# Nanobody variants against a CheW-like domain

The surface covered by this nanobody, on a CheW-like domain-containing protein from Pseudomonadota, consisted mostly of β-strands, bordered by loop and helical residues.

Target sequence: MGSGKNLREFQMRLSERLRQAASAPPQSAHLGVQVGDRNLLVGLSEVGEIVALPGEITPVPLTHEWFRGLVNLRGSLYGVSDLARFEGRDATSMTKSTRLLAFAPRLGLQAAIVVDRMLGLQNDASLTEMEDEGATSGPAWLGRHWRDAEGRRWTELRLEELAGDERFLAVNR

Starting nanobody: QLQLVESGGGLVQAGGSMRLSCAASRNTFNFLVGWHRQAPGKQRELVAKIDFDITSYADSVKGRFTISRDNTKNTVYLQMNSLKVEDTAVYYCAAFDLSDKQDYWGQGTQVTVSS

Modelled complex:
Amino acid sequence: MGSGKNLREFQMRLSERLRQAASAPPQSAHLGVQVGDRNLLVGLSEVGEIVALPGEITPVPLTHEWFRGLVNLRGSLYGVSDLARFEGRDATSMTKSTRLLAFAPRLGLQAAIVVDRMLGLQNDASLTEMEDEGATSGPAWLGRHWRDAEGRRWTELRLEELAGDERFLAVNR
Amino acid sequence: QLQLVESGGGLVQAGGSMRLSCAASRNTFNFLVGWHRQAPGKQRELVAKIDFDITSYADSVKGRFTISRDNTKNTVYLQMNSLKVEDTAVYYCAAFDLSDKQDYWGQGTQVTVSS
């Protein structure tokens, strides 16, 4: 009787049943968002809240044009920035698909960015890392590049790095 | 504390159609919502999910089942067409909260497909 083999098989079957009972995505999963013509990947652990665009964002005088103003999220004030405009691109259009992506509280900044639309959960196993073509010349808050099975290109967006970026923090003109 | 209540299950003949509803106690914008099913003696399996507006399906139900959401009613639906006896199961609505990273489950609704 293969007692060690039988025990290992039992433990594997039990582990598979526990994984199949869970609905939670793996911690390594990324949330896909579209900003302009770019597909960005944000680590799920860096995301706090996704909000449909509220009816109003309160503008703040004497701030950069990429800083949209303030929004109240469940009693807390969040600074809302247009990431595309912050990057020097055209301002994000406000449509029914537009969302605010709020930073997870652990990042230490009550901030949100405007994104054109959500692209859903993206698992790392379905992505192939692309050869670095100049990632070292980009800002610290943009990371690795990936390609999915459909041929779409993805770029990592590092919210922790963005939350510490001096230009992003300096909303005053 | 999200609460989920499934409804719409029951008995249906093979080839028939049925729509399940998952009523949520509040808006599900921040949730990744899915339908799971568990047949007698089988493990629970994901059938369909809706990540914001992005849908996906298990291979066994592609082309027959459609998941959708009505945000004005805080309700997620599963439209089931061309039902087969192997679709017989308890169907559960589940939601993963992006903000607190927790799972929430309904009590389930029985779907029985007779030949």

All structures and binding outcomes here were computed, and only experiments could confirm them. Numbering runs sequentially along each chain and follows no antibody scheme. Every change was made in the nanobody, on the best design so far, called the template.

1. Asp51→Val and Ile54→Ser altered CDR2, where Asp51 grazed target Gly120 and Leu121, and Ile54 rested on target Leu119. In the template, the pair seemed strongly unfavorable to predicted binding. No reliable pose emerged. Losing the nonpolar contact with Leu119 may have mattered, but the changes could not be separated.

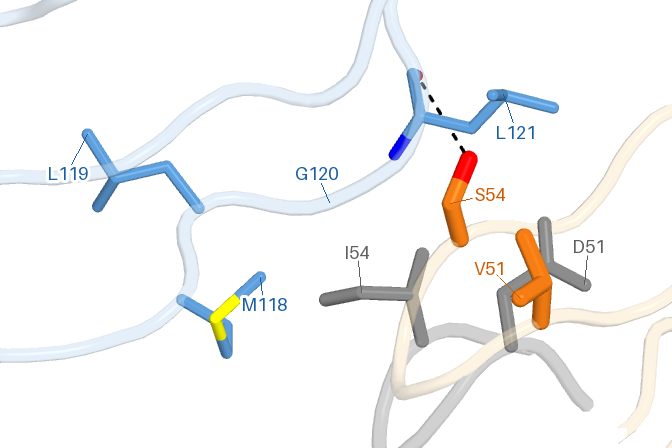
Asp51→Val and Ile54→Ser, with old side chains gray, new ones orange, and target Met118 through Leu121 blue. Dashes in these pictures mark polar contacts in a single prediction; the discussion ignores those that don't recur across predictions.

2. Asn30→Ser and Leu32→Gly shortened CDR1 side chains. Asn30 lay against target Glu49 and Ile50, hydrogen-bonding to the latter's backbone, while Leu32 covered target Leu121. The variant behaved in prediction as a severely compromised binder. It could not be placed with confidence, perhaps because serine fell short of the backbone or glycine left Leu121 uncovered.

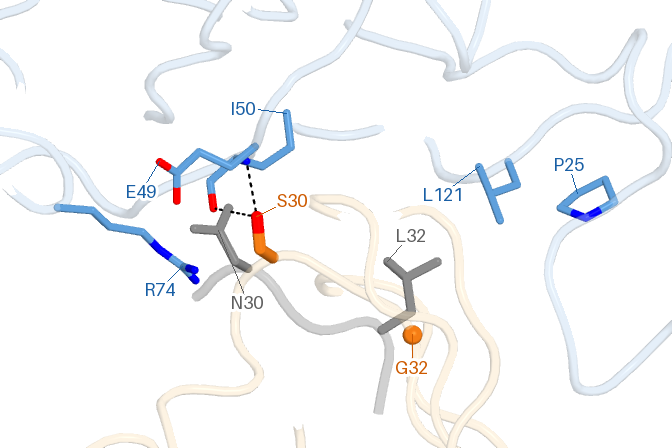
Asn30→Ser and Leu32→Gly near target Glu49, Ile50 and Leu121.

3. Leu98→Ile reshaped a CDR3 residue that only brushed target Leu44, Val47, Gly48 and Ile50. Against the template, the variant was predicted to bind tighter, and it was carried forward. Ile98 settled against target Val47, and binder Phe96 gained contact with target Leu44. The two isomers are similarly hydrophobic, so shape probably made the difference.

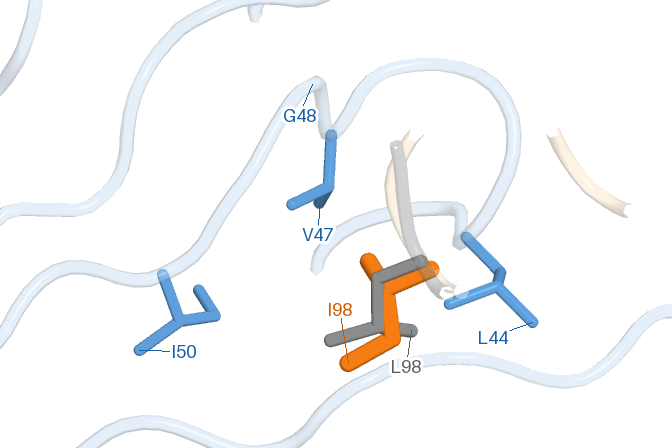
Leu98→Ile among target Leu44, Val47, Gly48 and Ile50.

4. Phe29→Ile came with Ser99→Glu. Phe29 spread over target Ile50, Val51, Ala52 and Arg99, whereas binder Ser99 skimmed target Gly48 and Arg74. My read was probably no real difference in computed affinity, and the template stayed. Ile29 kept only faint contact, while Glu99 met target Gly48 and Glu49 and formed a salt bridge with target Arg74. That bridge may have offset the lost ring and repulsion from Glu49, although other contacts also rearranged.

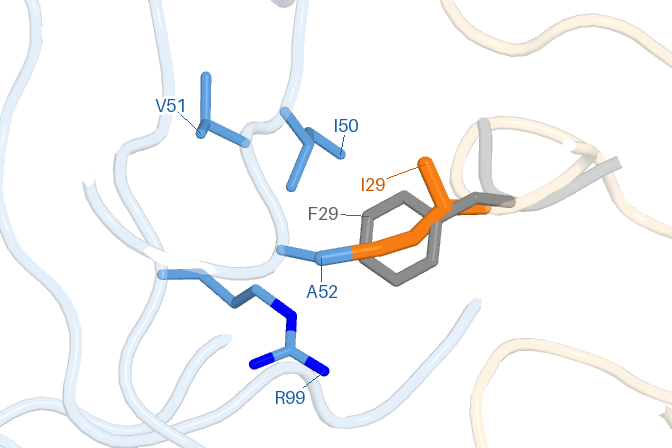
Phe29→Ile beside target Ile50, Val51, Ala52 and Arg99.

5. Lys49→Trp and Ile98→Phe introduced aromatic rings where Lys49 had just reached target Leu121 and Ile98 had pressed on target Val47. Together they appeared highly unfavorable to modelled binding. The variant had no dependable pose. Either ring could have crowded the interface.

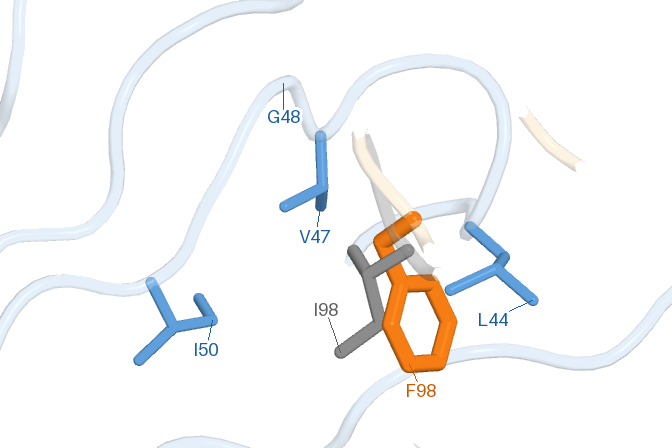
Ile98→Phe, overlaid on the template's pose, with target Leu44, Val47, Gly48 and Ile50.

6. Phe52→Met replaced the CDR2 ring seated on target Leu31, Ile50 and Met118. This variant was modelled as a badly compromised binder, with no trustworthy placement. Since methionine is also hydrophobic, I inferred that this patch favored the breadth and rigidity of the ring.

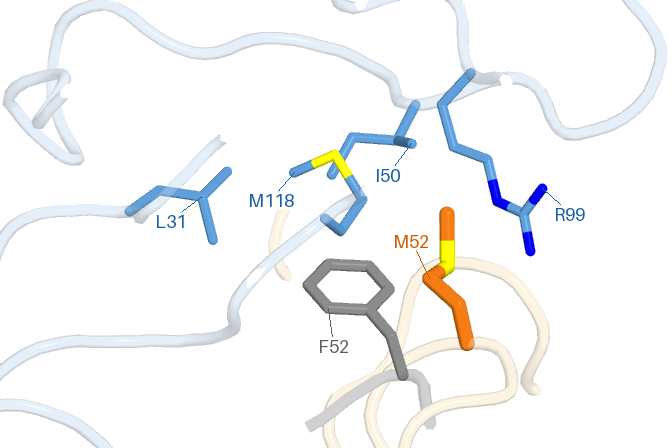
Phe52→Met with target Leu31, Ile50, Arg99 and Met118.

7. Asp51→Leu and Phe52→Lys changed adjacent residues. In this template, Asp51 hydrogen-bonded to the backbone of target Leu121, and Phe52 covered target Leu31, Ile50 and Met118. Compared with the template, the variant was expected to bind far more weakly. No convincing complex formed. A leucine side chain cannot make that hydrogen bond, and lysine would bring charge to a nonpolar patch, so either could have been responsible.

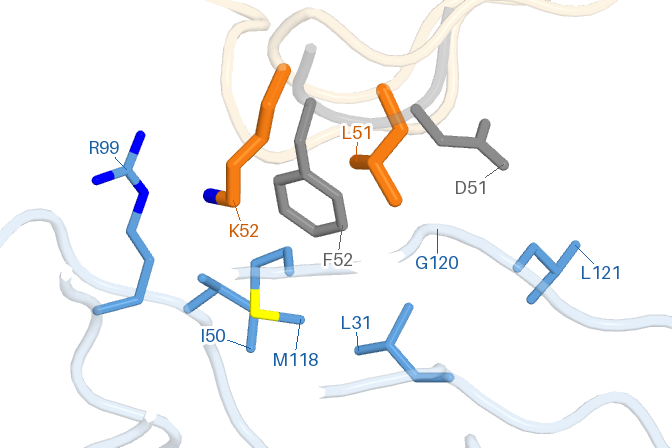
Asp51→Leu and Phe52→Lys, overlaid on the template's pose, with target Leu31, Ile50, Met118 and Leu121.

8. Ser99→Asn and Lys101→Ala fell in CDR3. Ser99 lightly touched target Gly48 and Arg74, and Lys101 hydrogen-bonded to the backbone of target Val47. I read the prediction as probably a large loss in affinity. The pose was unresolved, so I could only suspect the missing lysine, whose long side chain suits reaching a backbone carbonyl.

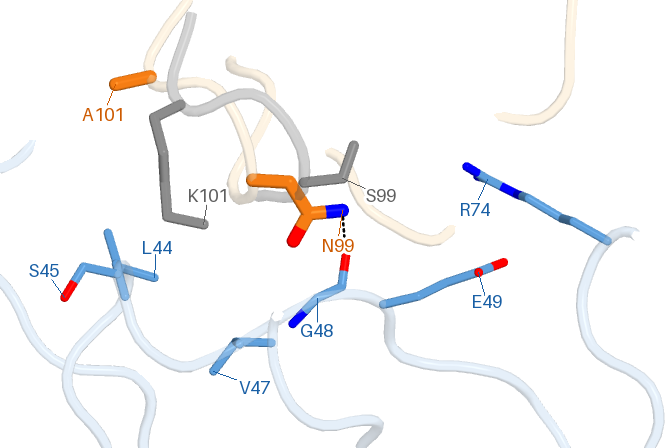
Ser99→Asn and Lys101→Ala near target Leu44, Val47, Gly48 and Arg74.

9. Asn30→Met was paired with Ile98→Glu. Asn30 contacted target Glu49 and hydrogen-bonded to the target's Ile50 backbone, while Ile98 leaned on target Val47. The combination seemed very unfavorable to computed binding and gave no reliable pose. Losing the amide and placing a carboxylate against nonpolar residues were both plausible costs.

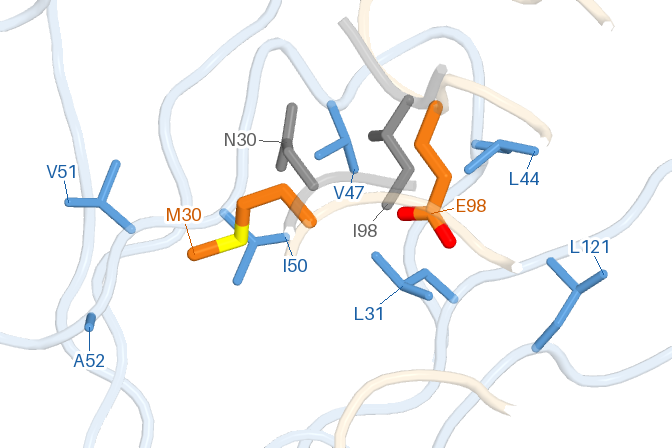
Asn30→Met and Ile98→Glu, overlaid on the template's pose, with target Leu31, Leu44, Val47 and Ile50.

10. Ser99→Asn returned with Asp103→Gly. Ser99 grazed target Gly48 and Arg74, and Asp103 sat against target Ser23, hydrogen-bonded to it. The variant behaved in prediction as a compromised binder. In a shifted pose, Asn99 met target Glu49 and hydrogen-bonded to the target's Ile50 backbone, but Gly103 hardly reached Ser23 and binder Asn30 left Glu49. Glycine may have loosened the loop, though its effect was not isolated.

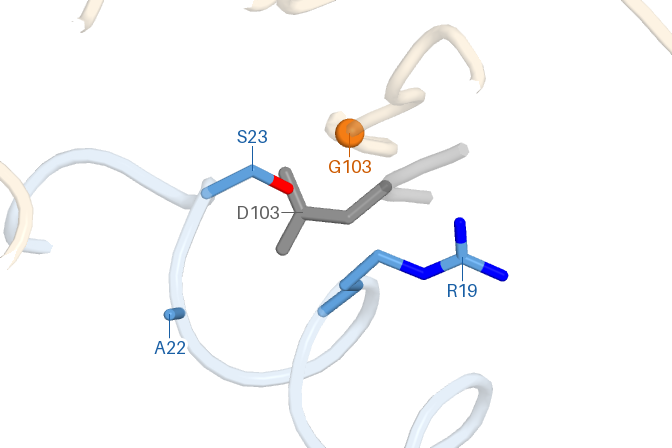
Asp103→Gly beside target Arg19, Ala22 and Ser23.

11. Ile98→Val trimmed the side chain on target Val47, and Ser99→Asp replaced the serine skimming target Gly48 and Arg74. Versus the template, this variant was predicted to bind much more weakly. Its placement was uncertain. Valine may have been too short, or aspartate may have felt repulsion from target Glu49 without reaching Arg74 as glutamate had.

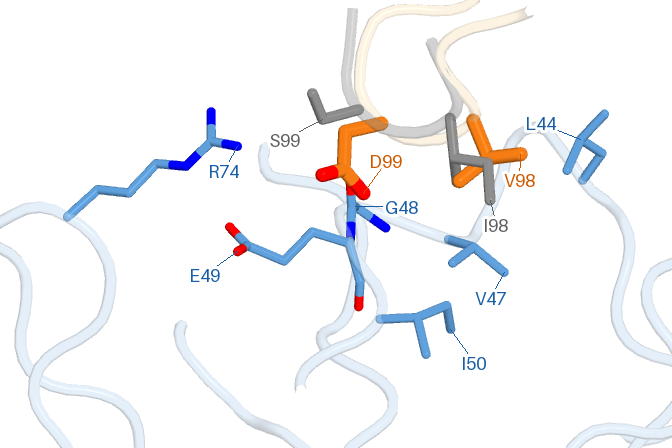
Ile98→Val and Ser99→Asp, overlaid on the template's pose, with target Val47, Gly48, Glu49 and Arg74.

12. Ile98→Arg changed only the residue resting on target Val47. My read was probably a steep fall in predicted affinity. No credible pose remained, likely because a long, charged side chain fitted poorly among target Leu44, Val47 and Ile50.

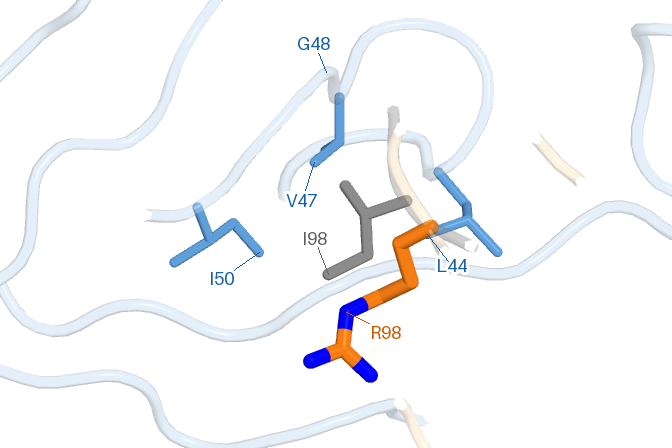
Ile98→Arg with target Leu44, Val47, Gly48 and Ile50.

13. Phe96→Ile replaced the CDR3 ring touching target Leu44. Placed in the template, it seemed unfavorable to predicted binding. Ile96 made no lasting target contact, although binder Lys101 now met Leu44. Isoleucine presumably lacked the reach of the ring.

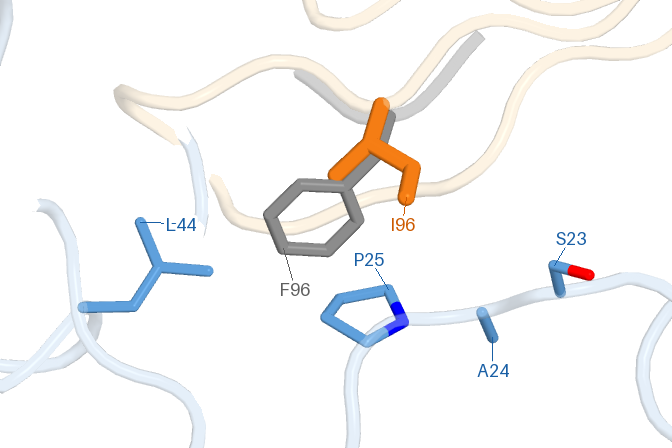
Phe96→Ile near target Ser23, Ala24, Pro25 and Leu44.

14. Ser99→Arg and Asp103→Asn made CDR3 more positive. Ser99 had brushed target Gly48 and Arg74, and Asp103 had hydrogen-bonded to target Ser23. The variant was modelled as an improved binder and became the template. The new arginine lay along target Glu49, while Asn103 held no steady contact. Binder Asn30 gained target Ile50, binder Asp51 gained target Gly120, and binder Asp53 formed a salt bridge with the target's own Arg99. Positive charge near Glu49 plausibly helped, but neither change was tested alone.

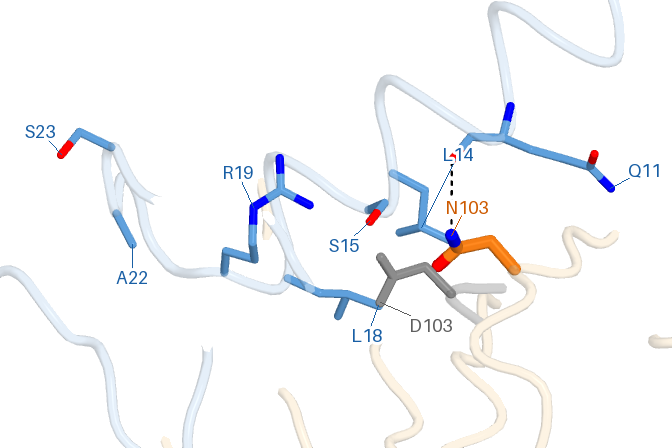
Asp103→Asn with target Leu18, Arg19, Ala22 and Ser23.

15. Phe29→Val and Tyr104→Val exchanged rings for valines. Phe29 covered target Ile50, Val51, Ala52 and Arg99, whereas Tyr104 had no consistent target partner. Relative to the template, the variant was computed to bind more weakly. Neither valine engaged the target, the pose moved, and binder Arg99 lost target Glu49. Losing Phe29 was a plausible cause, but isoleucine there had been tolerated in variant 4, and Tyr104 may have supported CDR3.

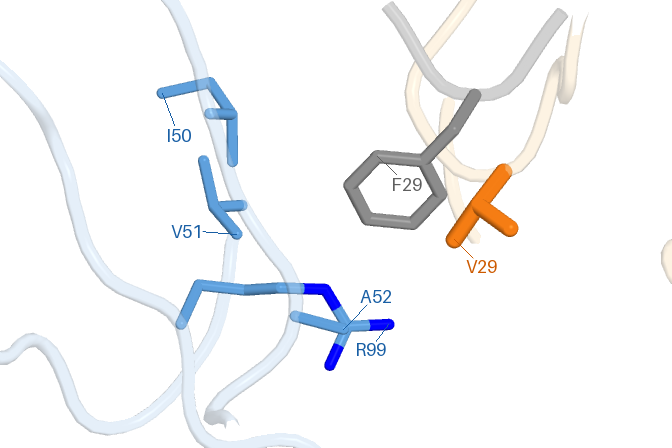
Phe29→Val beside target Ile50, Val51, Ala52 and Arg99.

16. Phe31→Leu and Leu32→Ile altered CDR1, where Phe31 had no stable target contact and Leu32 rested on target Leu121. My read was probably a gain in predicted affinity, and both changes were kept. Leu31 likewise held no contact, and Ile32 stayed on Leu121. The pose shifted, and the salt bridge from binder Asp53 to target Arg99 disappeared. These contacts did not explain the gain.

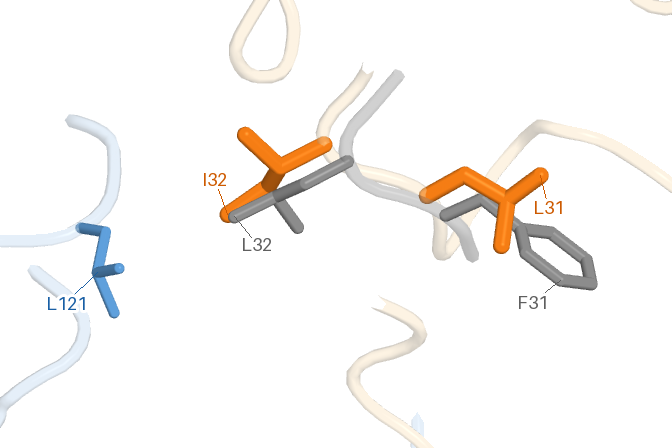
Phe31→Leu and Leu32→Ile with target Leu121.

The best design was variant 16, carrying Phe31→Leu, Leu32→Ile, Leu98→Ile, Ser99→Arg and Asp103→Asn. It was predicted to bind far better than the starting nanobody, with a confidently modelled interface.

Final sequence: QLQLVESGGGLVQAGGSMRLSCAASRNTFNLIVGWHRQAPGKQRELVAKIDFDITSYADSVKGRFTISRDNTKNTVYLQMNSLKVEDTAVYYCAAFDIRDKQNYWGQGTQVTVSS

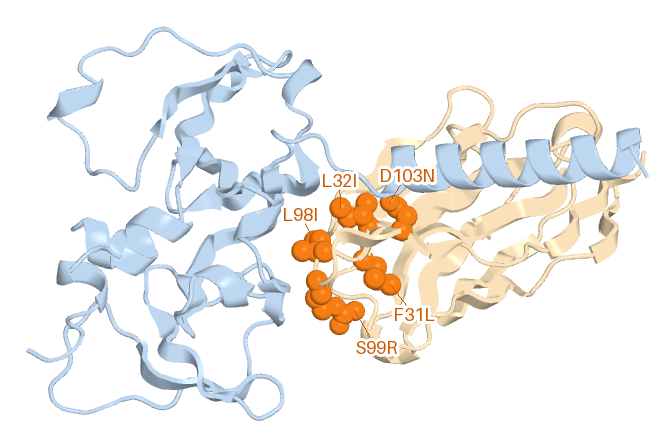
The final complex, with the target pale blue, the binder pale orange, and side chains that differ from the start as orange spheres.

Overall, the predictions favored closely fitted hydrophobic side chains. The clearest cases were binder Phe52, which ended on target Ile50 and Met118, binder Phe96 on target Pro25 and Leu44, and binder Ile98, first on target Val47 and finally on target Leu31. Binder Phe29 covered target Ile50 through Ala52, and binder Ile32 and Ile54 covered target Leu121 and Leu119, respectively, though these positions were changed only in pairs.

The favored designs also kept binder Asn30, Asp51 and Lys101, polar residues hydrogen-bonded to the target backbone at Ile50, Leu121 and Val47, respectively. The best placed binder Arg99 by target Glu49 and binder Asn103 by target Ser23, again on evidence from paired changes. The predictions argued against giving up the rings at binder positions 52 and 96, putting charge at 98 and, less certainly, making the backbone-bonding residues nonpolar.